The target was a DUF3761 domain-containing protein from Chromatiaceae.

Target sequence: MRRFTLVFQLLAAWSILLLADPVWSDPKPHPMIKYGRCPSSYRVSGDYCVPSSRSAFAVEKRGRCPSGYFVSGDYCVAGSRARMAIPKVGRCPSGWTVSGDYCLERR

Starting minibinder sequence: GVSEEQMEELAEEIFQEFVAAVAQLKAEGRSSSVDLGLRFYEIMEEKIDEYMEEHPELFADEEDAFDFGYEVSEVLDKRAYEEYFAEAEAAEAQ

All structures and effects described here were computed, and none was confirmed by experiment.

The first candidate, F66L+D77F+F85Y, scored far below the starting design, and the model could not place it reliably. All three positions lay in the binder's third helix, where F66 had rested against target S67, G68 and R81, and F85 against target S40. Binder D77 had formed a salt bridge with target R37, touched V71 and S72, and hydrogen-bonded to the G73 backbone. Phenylalanine could supply neither polar interaction, a plausible but unisolated cause.

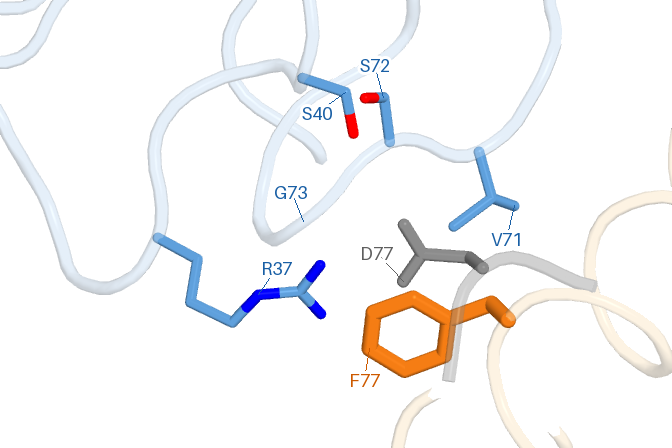
D77F laid onto the earlier design's pose near target R37, S40 and V71 to G73, with the old side chain gray, the new one orange and target residues blue. Only one of the repeated predictions is pictured each time, with dashes for its possible hydrogen bonds; only those that persist from model to model count as bonds in the text.

M44L+D77T was predicted to impair binding. In the binder's second helix, leucine lay against target F70 as methionine had. Threonine at binder position 77 kept the V71 contact and the hydrogen bond to the G73 backbone, but lost S72 and the salt bridge with R37. The missing charge seemed the likelier explanation.

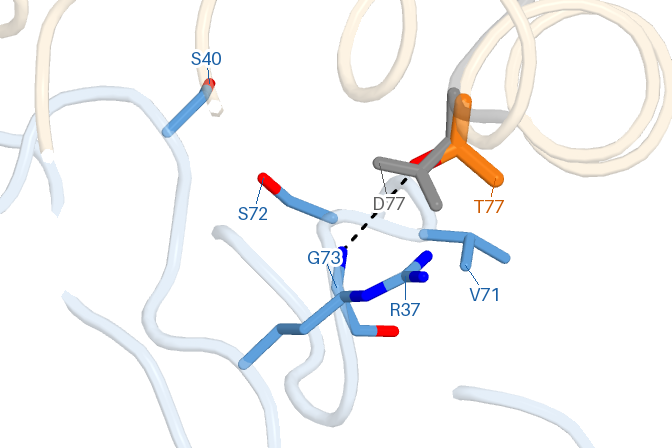
D77T beside target R37, S40, V71, S72 and G73.

For S33V+F66Y+D77M, predicted binding was far weaker, and no dependable binding arrangement emerged. Binder S33, in the second helix, had only grazed target S40, while F66Y added a hydroxyl to the ring beside target S67, G68 and R81. Methionine again removed the carboxylate facing target R37, although the three effects could not be separated.

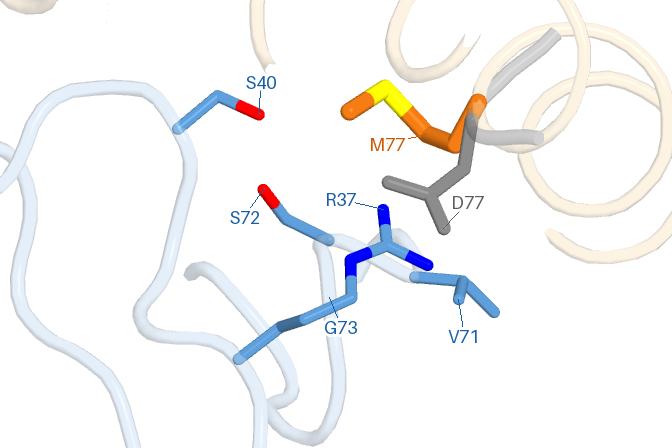
D77M with target R37, S40 and V71 to G73.

E71Y+D77L was also much less likely to bind, by the model, which left its position uncertain. Binder E71, in the third helix, had made only glancing contact with target R64, so the loss of D77 was the stronger suspect. Every hydrophobic replacement of that aspartate had now accompanied a large drop, suggesting a need for polar chemistry despite the neighboring target V71.

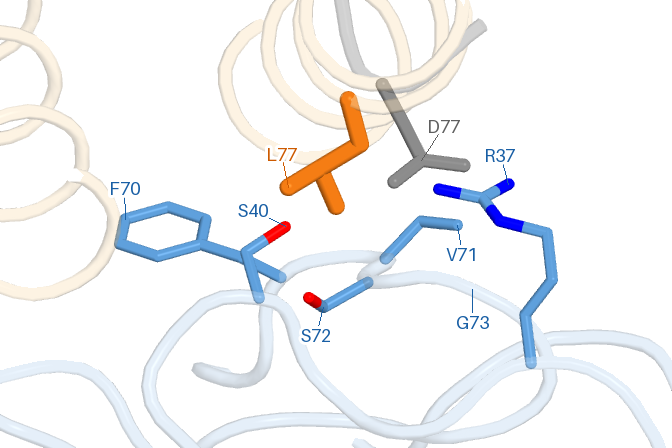
D77L laid onto the earlier design's pose, near target R37, S40 and F70 to G73.

The predicted effect of Y41E alone was strongly negative, and the complex could no longer be modelled with confidence. The tyrosine, in the binder's second helix, had leaned on F70 and S72 in a target strand and hydrogen-bonded to S72. Glutamate could accept hydrogen bonds but offered no ring, and probably put a charge where the target needed nonpolar cover.

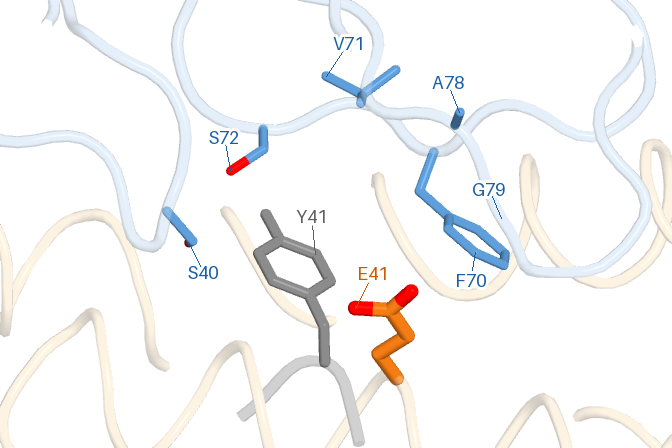
Y41E among target S40, F70, V71, S72, A78 and G79.

D49E+F66Y+Y81K scored below the running best, still the starting design. Lengthening D49 in the binder's second helix cost its salt bridge with target R81, and tyrosine at binder position 66 kept target S67 and G68 but also lost R81. In the third helix, binder Y81 had lain against target R37, which the like-charged lysine scarcely reached. Binder F85 also left target S40. The weakened hold on both arginines plausibly explained the decline.

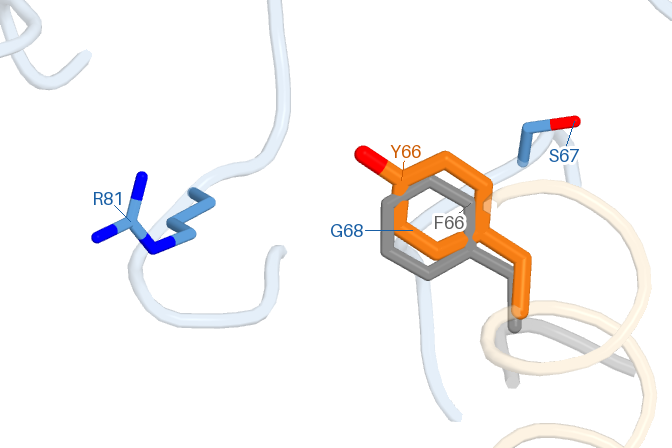
F66Y next to target S67, G68 and R81.

With Y70N, predicted binding was weaker. The tyrosine, in the binder's third helix, had covered target R64, C65 and V71, whereas asparagine made only a hydrogen bond to the C65 backbone. Binder V34 also lost touch with target R43. A small polar group apparently could not replace a ring spanning both loop and strand.

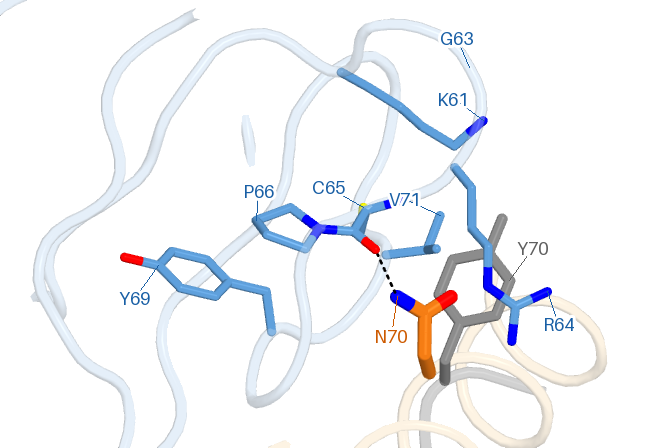
Y70N facing target K61, G63 to P66, Y69 and V71.

M44L on its own was predicted to improve binding and became the running best. Both side chains touched target F70, so the contacts did not explain the gain; leucine may have presented a less flexible hydrophobic surface to the ring. The result also pointed to D77T as the source of the decline in the earlier M44L+D77T candidate.

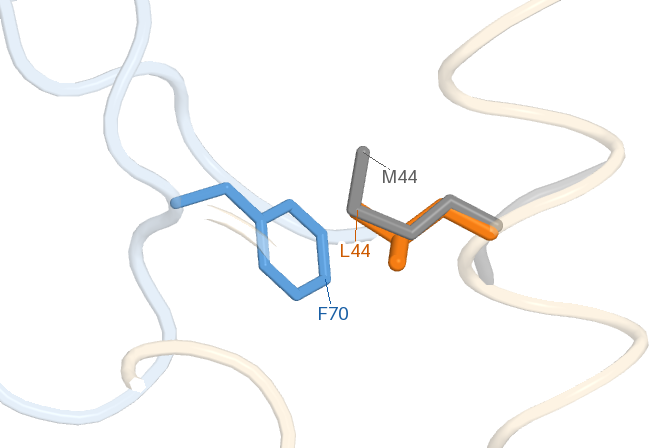
M44L against target F70.

The predicted effect of D35F+Y81F was negative. Binder D35, in the second helix, had formed a salt bridge with R54 in a target loop, which phenylalanine merely brushed. At binder position 81, the ring stayed against target R37 without its hydroxyl. The lost charge pair was therefore the more evident cost, though neither mutation was tested alone.

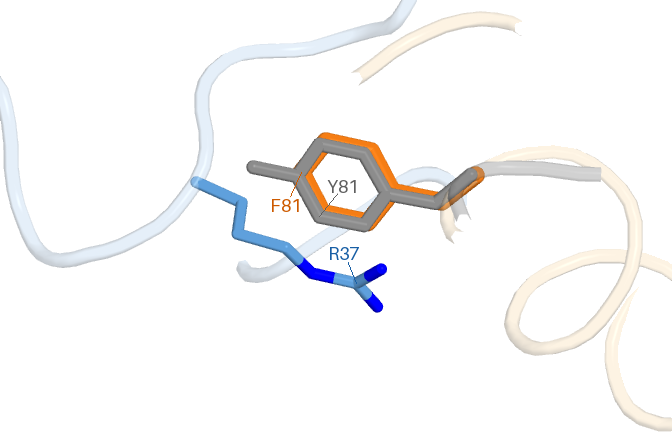
Y81F alongside target R37.

A65E+E89H scored above the running best, and both third-helix mutations were carried forward. Binder A65 had lacked any consistent partner, whereas glutamate formed a salt bridge with target R81, as binder E62 now did too. E89 had hardly reached target V44, but histidine settled against V44 and C38 and hydrogen-bonded to the Y42 backbone. Either the added charge pairing or the ring's combination of packing and polarity could have helped.

Elsewhere, binder S33 gained a hydrogen bond to the target Y42 backbone, and binder V34 lost target R43. Binder Y41 gained contact with target S40, while giving up its packing against S72 and a hydrogen bond to the V71 backbone.

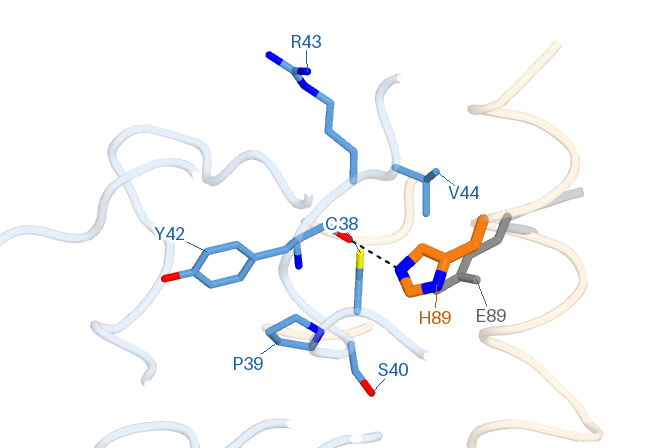
E89H with target C38, P39, S40, Y42, R43 and V44.

Q16E+L38P+Y41F was more likely to bind, by the model, and became the running best. Position 16, in the binder's first helix, had no lasting target contact before or after. In the second helix, proline kept the contact L38 had made with target R54 and added S41. Phenylalanine at binder position 41 gave up the hydrogen bond to target S72 but nestled among S40, S41, F70, S72 and V77, suggesting that a fully nonpolar ring fitted this site better.

Binder V34 also gained target Y42 and R43, and binder E92 reached target V44, while binder E74 lost target V71. No single mutation could be credited.

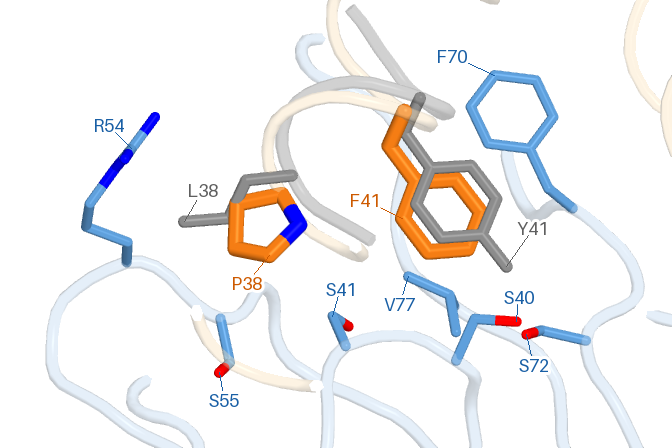
Y41F and L38P near target S40, S41, R54, S55, F70, S72 and V77.

F85M+E92R was predicted to impair binding severely, and the model found no trustworthy placement. Late in the binder's third helix, F85 had rested on target S40, while E92 had lain along target R43 and V44 and hydrogen-bonded to the V44 backbone. Arginine would have brought a positive charge close to R43, and methionine removed a rigid ring; either might have unsettled this end of the interface.

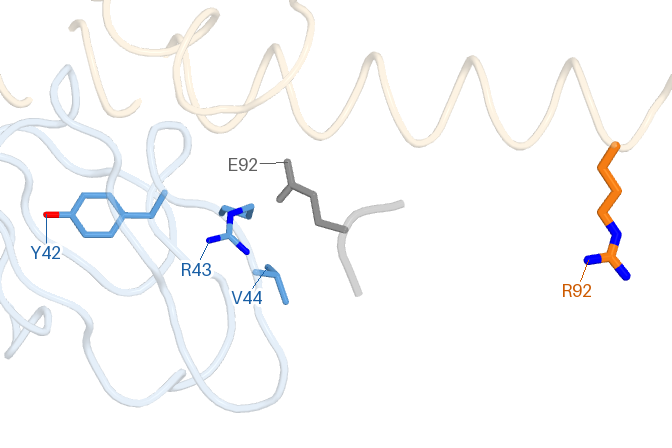
E92R laid onto the earlier design's pose beside target Y42, R43 and V44.

E63Q left predicted binding essentially unchanged and was not retained. Glutamine kept the hydrogen bond from the binder's third helix to S67 in a target loop. Because an amide and a carboxylate can each partner a serine hydroxyl, the charge here appeared dispensable.

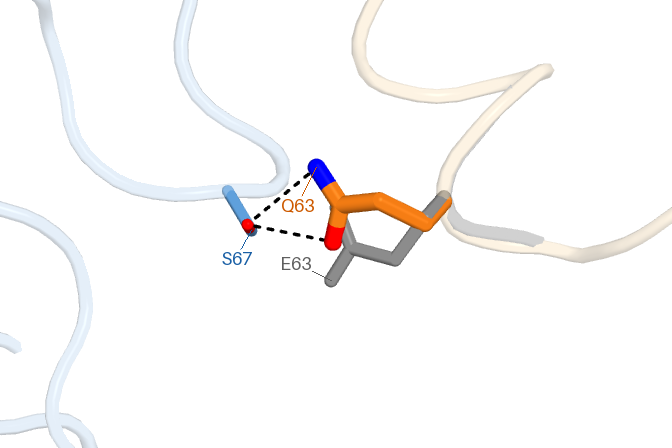
E63Q next to target S67.

Predicted binding was weaker for F41Y+E62F+F66L. The restored binder tyrosine hydrogen-bonded to target S72 but no longer packed against it. Phenylalanine at binder position 62 touched target R81 without the glutamate's salt bridge, while leucine at 66 preserved the contacts with target S67, G68 and R81. Binder E74 regained target V71. The lost salt bridge, the returning hydroxyl or the smaller leucine could each have contributed.

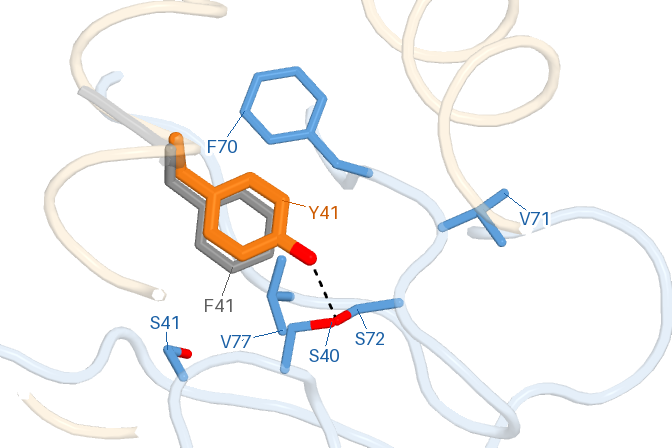
F41Y among target S40, S41, F70, V71, S72 and V77.

F41Y+A93R likewise scored below the running best. The binder tyrosine again hydrogen-bonded to target S72, this time losing packing against both F70 and S72. Near the binder's C-terminus, A93 had only skimmed target V44; arginine made fuller contact but approached the like-charged target K34. Both candidates carrying F41Y had thus declined, consistent with a preference for phenylalanine, though each included another possible cause.

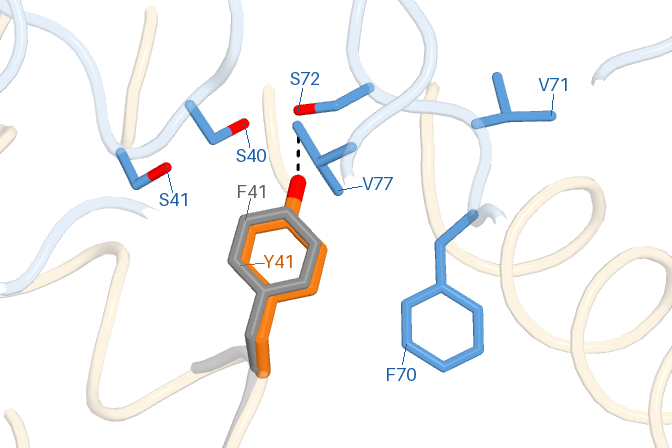
F41Y with target S40, S41, F70 to S72 and V77.

For F66E+Y70Q+H89E, the predicted effect was strongly negative. Glutamate at binder position 66 replaced the ring's packing against target S67, G68 and R81 with only a hydrogen bond between its own backbone and that of G68. Glutamine at 70 kept target R64 and C65 and bonded to the C65 backbone, but lost V71. Glutamate at 89 retained target V44 while losing C38 and the hydrogen bonds to the P39 and Y42 backbones.

Binder S73 and E74 gained packing against target V71, but the binder's V34, E45 and E62 lost contacts with target Y42, G79 and R81, respectively. Removing three rings together probably stripped away too much fitted surface, even though the new glutamates complemented a basic target.

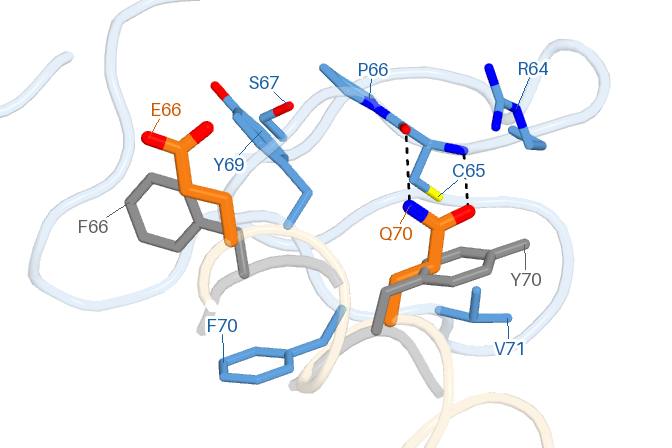
Y70Q and F66E beside target R64 to S67 and Y69 to V71.

The best design overall combined Q16E, L38P, Y41F, M44L, A65E and E89H. It scored far above the starting design, and its interface was predicted with confidence.

Final minibinder sequence: GVSEEQMEELAEEIFEEFVAAVAQLKAEGRSSSVDLGPRFFEILEEKIDEYMEEHPELFADEEDEFDFGYEVSEVLDKRAYEEYFAEAHAAEAQ

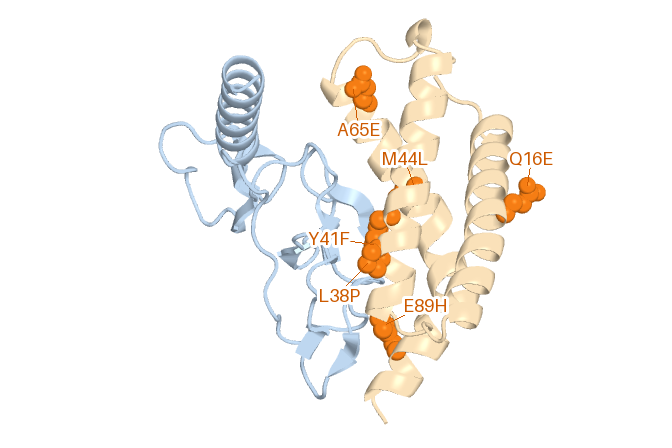
The final complex, with the target pale blue, the binder pale orange and side chains that differ from the start as orange spheres.

Taken together, the predictions favored nonpolar cover for the target strand containing F70 and V71. Binder F41, L44 and I48 gathered around F70, with an aromatic ring preferred at 41 and leucine over methionine at 44, while binder Y70 reached from V71 to the R64 loop. The best design also kept rings at binder positions 66, 81 and 85 against target loops, with proline at 38 and histidine at 89, although the evidence for these came from combined mutations.

Around this center, the model favored acids facing the target's arginines: binder D77 with R37, D67 with R64, and E62 and E65 with R81. Binder E45, S73, D77, H89 and E92 also hydrogen-bonded to exposed target backbone, while position 63 accepted either an acid or an amide. The predictions argued against glutamate at binder position 41 and polar replacements for the ring at 70. With less certainty, they also disfavored uncharged residues at 77, exchanging salt-bridging acids for hydrophobic side chains, and adding positive charge at 81, 92 or 93, near the target's own basic residues.